Tuning a helical minibinder against DNA polymerase III subunit chi

The starting design is an 86-residue minibinder that settles into no convincing position on its target, the chi subunit of bacterial DNA polymerase III. All structures and effects on binding here are computed, based on how a structure prediction model judges the interface, and none is measured.

Target sequence: MRADFYLLSRTLSETSLFVCQLLQKIYEKNFSIYVYVSSEEKAKTLDALLWTFDDTSFIPHAIHKNDATPSIPVTISHIPSTFKQQVLCNLTFEIPSFYENYERIVEVVSQEEEQRELARKKYQFYQKSNFELQTYSL

Starting binder: NEEEKEKKREKIVKNMIEFFEFIISHPFSEEYEKRAIEALVYRLKKKGKDIEEEILYYFIKALRALERGDKAKAKEILEKIKEMLQ

Folding the sequences together gives this model.
């Protein structure tokens, strides 16, 4: 199991485009992705952006609202997953209770000190849980 | 430069084909399908001038087939497009 931390030189409000670009790269490597967000409104916002952020690419994606295993490669939800997939992209401020269902966890961290402090706590948690850790400063 | 522009044009066409194929091959809700079709319309309006005219004509025909629910016709048209790109 691994956890990848993407430390951005961007504010929290400016991270959505990077998230879309990252999801595209992961999708292009044929991984299934569950994107965990803190609210239905945030799920709808990201879903809409994924349709339009890059007019030279397409990422098959949808908002996931039930307990069934997703049939499409990228799903977005504010609901804790009850199923296993390959990649969990965590866009919440917490450690998802269902993190053990995933081989790889992606954390995207904005430049604000509060966000960096939360990321350090998550890093320590994953480290104690024997995750392989990688950090990327962007 | 001209090589980078040609690669971008090829990527636009390839991704458009993949988008059509995904909609055709998966049983989506009516709401999701409408959103996917709206995204296709948006991309064709924005990038259509970067697509070779004959290929664009067939993309528009495939889109209209999807709008009326005729996935079999849309698939047939996409196979024609793939033949044209060889």
């Amino acid at each position: 199991m691994r956890a990848d931390f993407y430390l951005l030189s961007r504010t929290l409000s400016e991270t959505s485009l990077f998230v879309c670009q990252l999801l595209q790269k992961i999708y292009e490597k044929n991984f299934s992705i569950y994107v965990y967000v803190s609210s239905e409104e945030k799920a709808k916002t990201l879903d809409a952006l994924l349709w339009t952020f890059d007019d030279t690419s397409f990422i098959p994606h949808a908002i996931h609202k039930n307990d069934a295993t997703p049939s499409i490669p990228v799903t977005i939800s504010h609901i804790p997953s009850t199923f296993k997939q390959q990649v969990l992209c965590n866009l919440t401020f917490e450690i998802p209770s269902f993190y053990e269902n995933y081989e790889r966890i992606v954390e995207v961290v904005s430049q604000e000190e509060e966000q960096r402090e939360l990321a350090r706590k998550k890093y320590q948690f994953y480290q104690k849980s024997n995750f392989e850790l990688q950090t990327y400063s962007l | 430069n001209e090589e980078e522009k040609e690669k971008k044009r090829e990527k636009i066409v390839k991704n458009m084909i993949e988008f059509f194929e995904f909609i055709i091959s998966h049983p989506f809700s009516e709401e999701y399908e409408k959103r996917a079709i709206e995204a296709l319309v948006y991309r064709l309006k924005k990038k259509g001038k970067d697509i070779e005219e004959e290929i664009l004509y067939y993309f528009i025909k495939a889109l209209r087939a999807l709008e009326r629910g005729d996935k079999a016709k849309a698939k047939e048209i996409l196979e024609k497009i793939k033949e044209m790109l060889q």

Mutated residues always belong to the binder, and each design is built on the running best and compared with it.

The first design changes Tyr32 to Trp and Lys47 to His, both in helix 2, and is predicted to stabilize the complex. A defined pose emerges, with Trp32 lying against the target's Trp51 and Ile72 and hydrogen bonding to the backbone of its His61. His47 touches and hydrogen bonds to target Asp55. Either mutation could be responsible, and both carry forward as the running best.

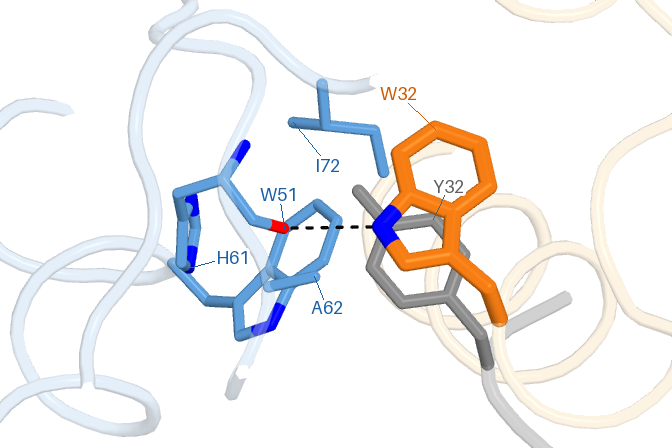
Tyr32 to Trp near target Trp51, His61 and Ile72, with the old side chain gray, the new one orange and target residues blue. These views use one predicted model apiece and draw its polar contacts as dashes; the discussion ignores those that don't recur across predictions.

Arg35 to Tyr with His47 to Asn, both in helix 2, is predicted to destabilize the complex severely. Arg35 rested on target Trp51 and His47 bonded to target Asp55, but now no reliable pose remains. Tyrosine lacks the charge that suits an aromatic face, and asparagine may fall short of the aspartate, though the pair cannot be separated.

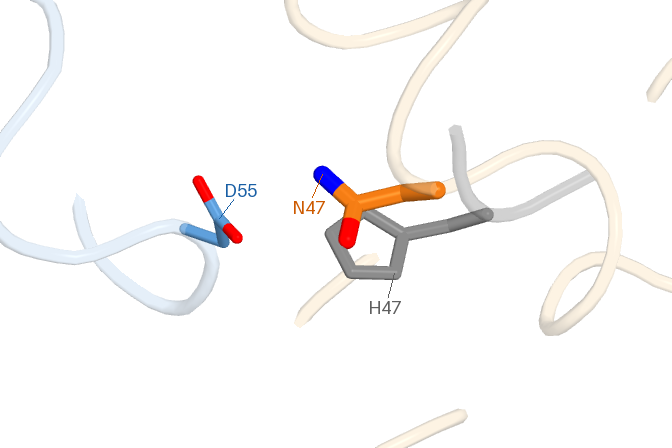
His47 to Asn beside target Asp55.

Changing Ala36 to Arg and Lys46 to Glu on the same helix also brings a large predicted destabilization, and the pose again becomes uncertain. Ala36 sat against target Trp51, where arginine may not fit. Lys46 formed a salt bridge with target Asp55, which glutamate would be expected to repel.

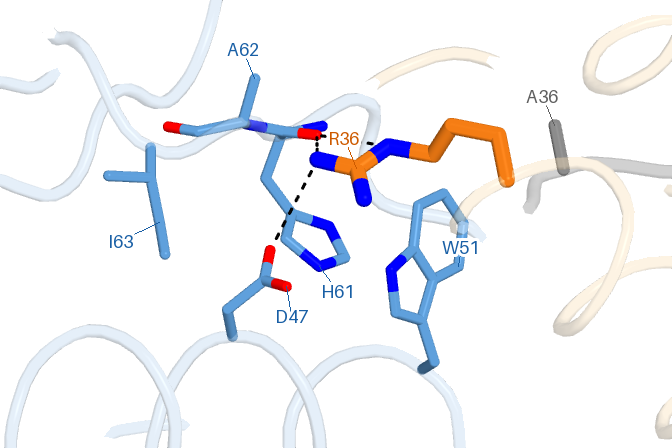
Ala36 to Arg near target Asp47, Trp51 and His61.

On its own, Trp32 to His is predicted to destabilize the complex greatly, leaving the binder without a dependable placement. Histidine can still donate a hydrogen bond, but its smaller, more polar ring probably cannot span the target's Trp51 and Ile72 while reaching the His61 backbone.

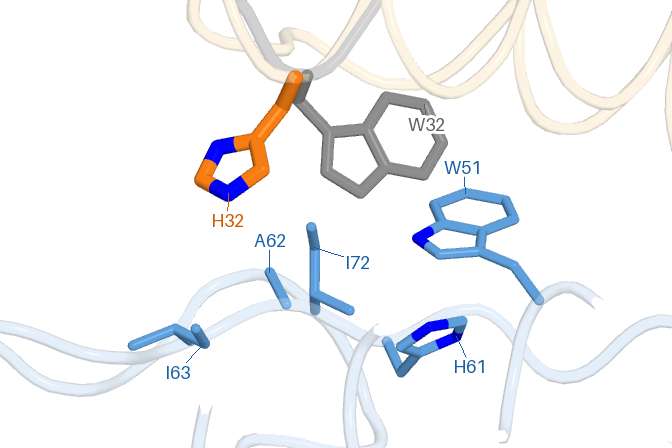
Trp32 to His, overlaid on the earlier pose, near target Trp51, His61 and Ile72.

Phe19 to Leu in helix 1, together with Arg43 to Lys in helix 2, is predicted to destabilize the complex. Phe19 contacted the target's Trp51 and Phe58, whereas leucine only grazes Trp51. Lys43 keeps arginine's hydrogen bond to the target's Ser57 backbone but no longer leans on Asp55. A new contact between binder Lys8 and target Thr56 apparently does not compensate.

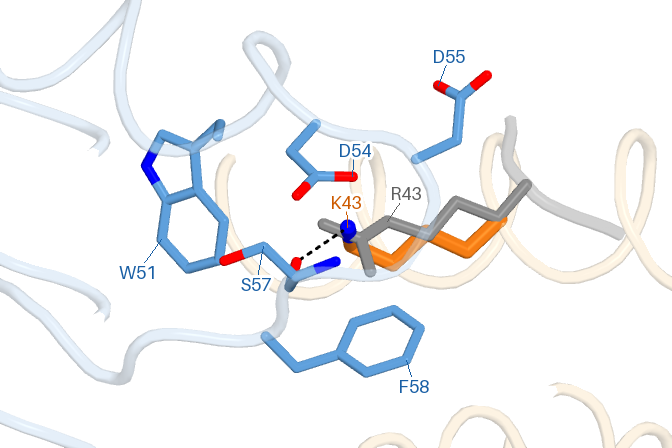
Arg43 to Lys near target Asp55, Ser57 and Phe58.

With Glu18 to Arg in helix 1 and Ala36 to Val, the prediction is a less stable complex. Arg18 reaches target Phe58, where glutamate had no lasting partner, and Val36 touches target Trp51 as alanine did. These contacts do not explain the decline.

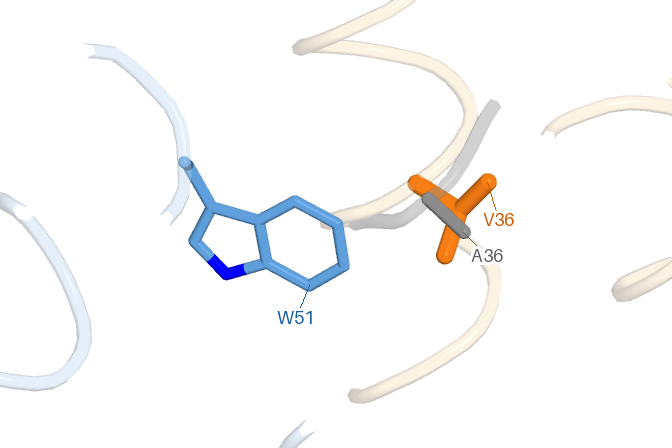
Ala36 to Val beside target Trp51.

Lys46 to Tyr is predicted to destabilize the complex. The salt bridge to target Asp55 disappears and the neutral ring hardly reaches that residue, suggesting that positive charge is what matters here.

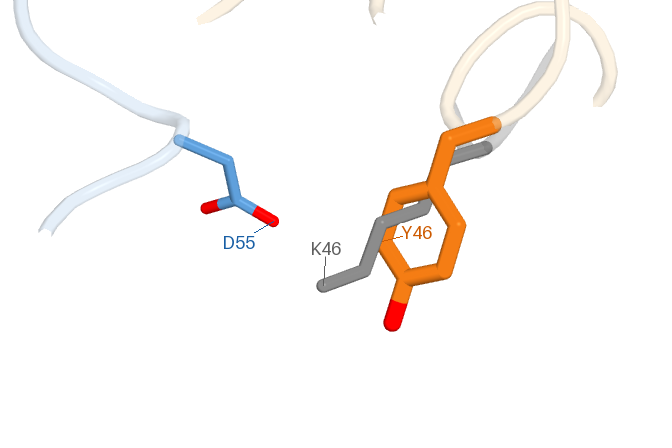
Lys46 to Tyr beside target Asp55.

Lys8 to Phe, in helix 1, is predicted to stabilize the complex strongly. Lysine had no persistent contact, while the ring settles on target Thr56. Nearby, binder Ile12 gains contacts with target Thr56 and Phe58, and binder Asn15 shifts its packing from Thr56 to Phe58, although binder Phe22 leaves Phe58 and Ala36 leaves Trp51. The hydrophobic ring seems to seat helix 1 better on this target loop. Phe8 joins the running best.

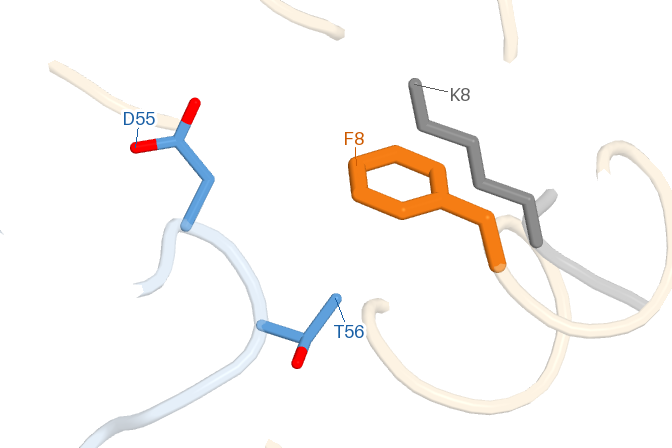
Lys8 to Phe near target Asp55 and Thr56.

Pairing Glu31 to Ala in helix 2 with Arg43 to Lys is predicted to destabilize the complex. Position 31 has no regular partner either way. In the running best, Arg43 hydrogen bonds to the target backbone at Trp51, Asp54, Asp55 and Ser57 and lies against Asp55 and Phe58. Lysine gives up both Asp55 interactions, and binder Trp32 loses target Trp51. These losses may outweigh the new contacts, binder Phe8 with target Asp55 and a salt bridge from binder Arg35 to target Asp47.

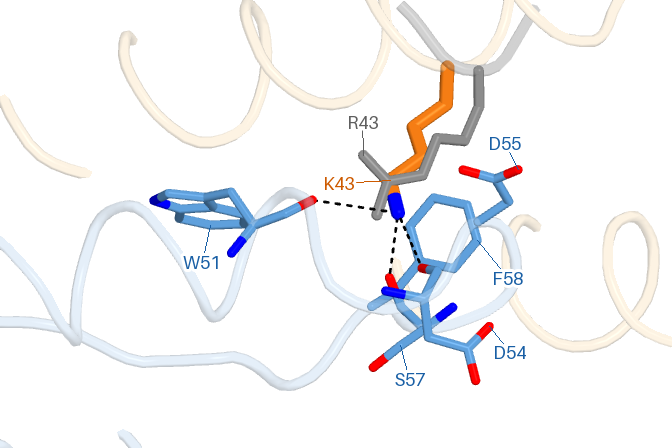
Arg43 to Lys among target Trp51, Asp54, Asp55, Ser57 and Phe58.

Trimming Met16 to Ala in helix 1 is predicted to destabilize the complex. Alanine still touches target Phe58 but presumably covers less of it. Binder His26 also loses target Ser71, and Arg43 loses its bond to the target's Asp55 backbone.

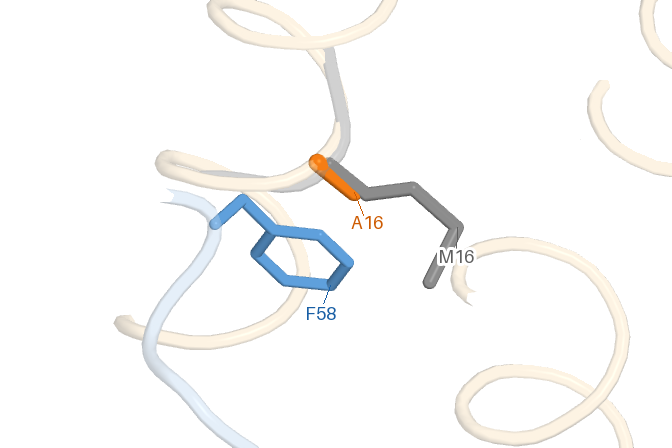
Met16 to Ala beside target Phe58.

For Arg43 to Lys alone, the prediction is again destabilization. Lysine keeps the same backbone partners and the Phe58 contact, but stops packing on target Asp55. The Phe8 and Arg35 gains recur, while binder Ile12, Phe22 and Trp32 lose target Thr56, Ile72 and Trp51, respectively. Charge alone seems insufficient, perhaps because arginine's broad, flat tip fits the loop better.

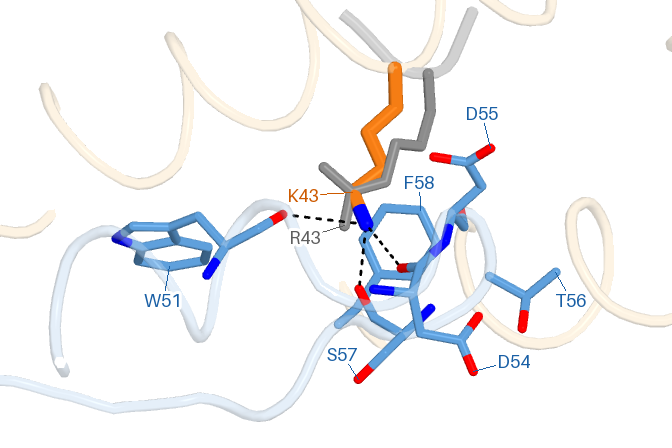
Arg43 to Lys beside target Trp51 and the loop from Asp54 to Phe58.

Ile12 to Arg in helix 1 plus Arg43 to Met is predicted to destabilize the complex sharply. Arg12 stays on target Thr56 and bonds to the Asp55 backbone, but abandons Phe58. Met43 retains the packing yet cannot donate arginine's hydrogen bonds, a plausible major cost. Binder Asn15 and Lys46 also lose their packing on target Phe58 and Asp55, respectively.

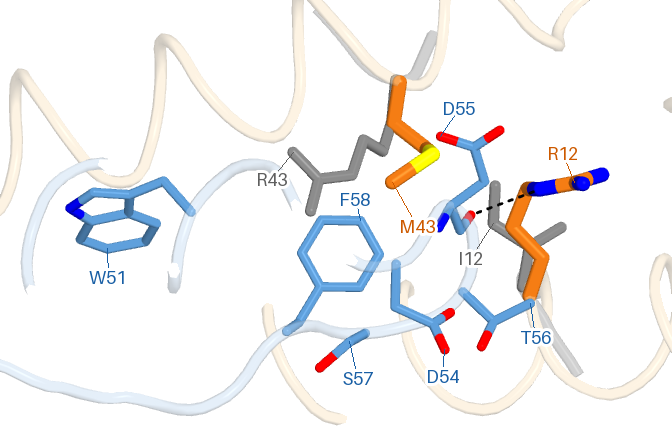
Ile12 to Arg and Arg43 to Met near target Asp55, Thr56, Ser57 and Phe58.

Combining Glu18 to Arg with Ala39 to Val in helix 2 is predicted to destabilize the complex. The previously unengaged position 18 now hydrogen bonds to the target's Tyr27 and Asn30, and Val39 stays on target Trp51. Arg43 gains a salt bridge to target Asp55 but loses the Asp54 backbone, and binder His26 leaves target Ser71. Valine's bulk may disturb the fit, though the contacts give no clear cause.

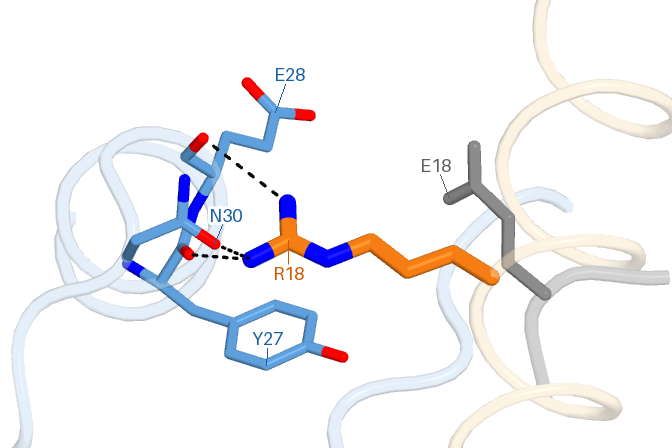
Glu18 to Arg near target Tyr27, Glu28 and Asn30.

A large destabilization is predicted for Leu40 to Ser in helix 2. Leucine pressed against target Phe58, which the small, polar serine merely brushes, so hydrophobic cover for that ring is the likely loss. Binder Ala36 regains target Trp51, while His26 loses target Ser71.

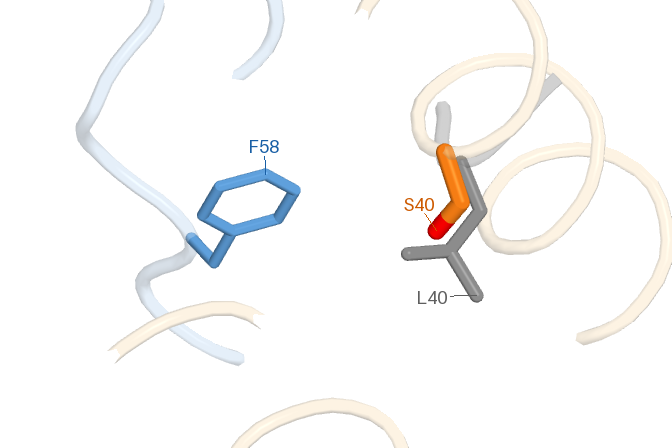
Leu40 to Ser beside target Phe58.

Arg43 to Gly with His47 to Met is predicted to destabilize the complex heavily. Glycine removes arginine's hydrogen bond network and may loosen the helix, while methionine loses histidine's hold on target Asp55. Binder Ile12, Asn15 and Leu40 all stop packing on target Phe58, despite a new salt bridge from Arg35 to target Asp47.

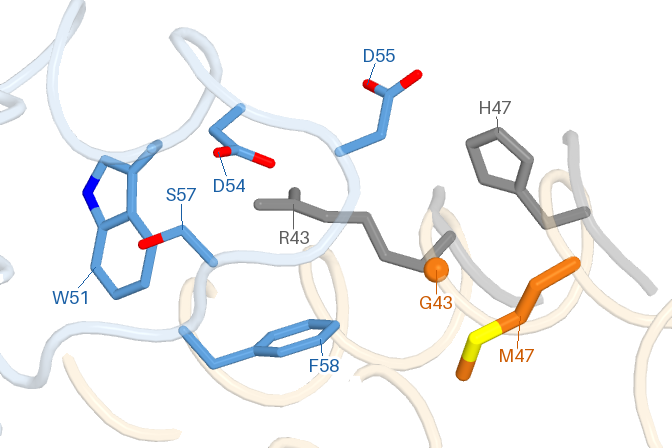
Arg43 to Gly and His47 to Met near target Trp51, Asp54, Asp55, Ser57 and Phe58.

Phe8 to Leu, with His26 to Trp in the loop between helices 1 and 2, is predicted to destabilize the complex substantially. The new side chains keep their target partners, Thr56 and Ser71. However, binder Ile12, Asn15 and Met16 come off target Phe58, and the contacts of Asn15, Phe22 and Ala36 revert to their pattern before Phe8 arrived. Leucine may seat helix 1 less well, but Trp26 could share the blame.

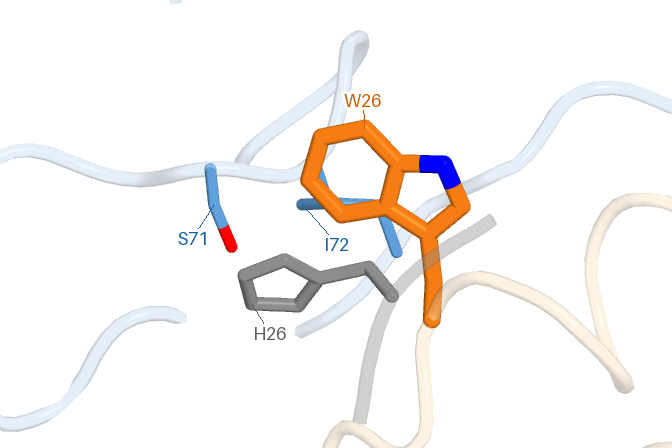
His26 to Trp near target Ser71 and Ile72.

The best design overall carries Lys8 to Phe, Tyr32 to Trp and Lys47 to His. It has a confidently modelled interface and is predicted to form a far more stable complex than the start.

Final binder: NEEEKEKFREKIVKNMIEFFEFIISHPFSEEWEKRAIEALVYRLKKHGKDIEEEILYYFIKALRALERGDKAKAKEILEKIKEMLQ

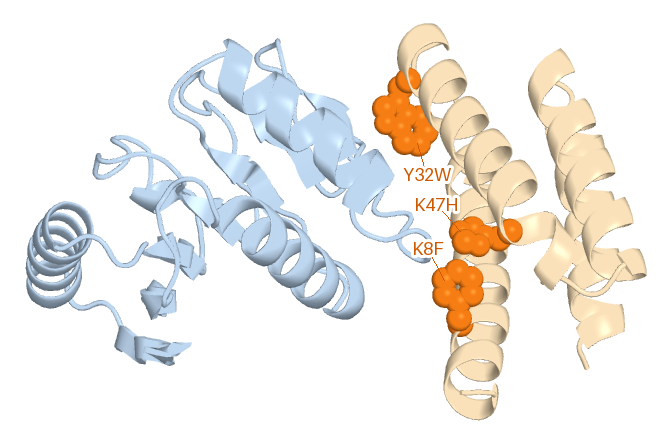
The whole final complex, with the target pale blue, the binder pale orange and the mutated side chains as orange spheres.

For this target, the predictions favor hydrophobic cover over its Trp51, Phe58, Pro60 and Ile72. On the binder, that means tryptophan at 32, which also bonds to the target's His61 backbone, and full-sized nonpolar side chains at 16 and 40 against Phe58. Ile12, Phe19 and Phe22 extend this surface, and phenylalanine at 8 caps target Thr56.

The target's loop from Asp54 to Ser57 favors hydrogen bond donors and positive charge: binder Arg43 for its backbone, and Lys46 and His47 for Asp55, although histidine was never tested alone. The predictions argue against shrinking the hydrophobic anchors, replacing Arg43 even with lysine, or removing the charge at 46. More tentatively, since the evidence comes from paired mutations, they favor keeping alanine at 36 and 39 near target Trp51, and show no benefit from arginine at 18.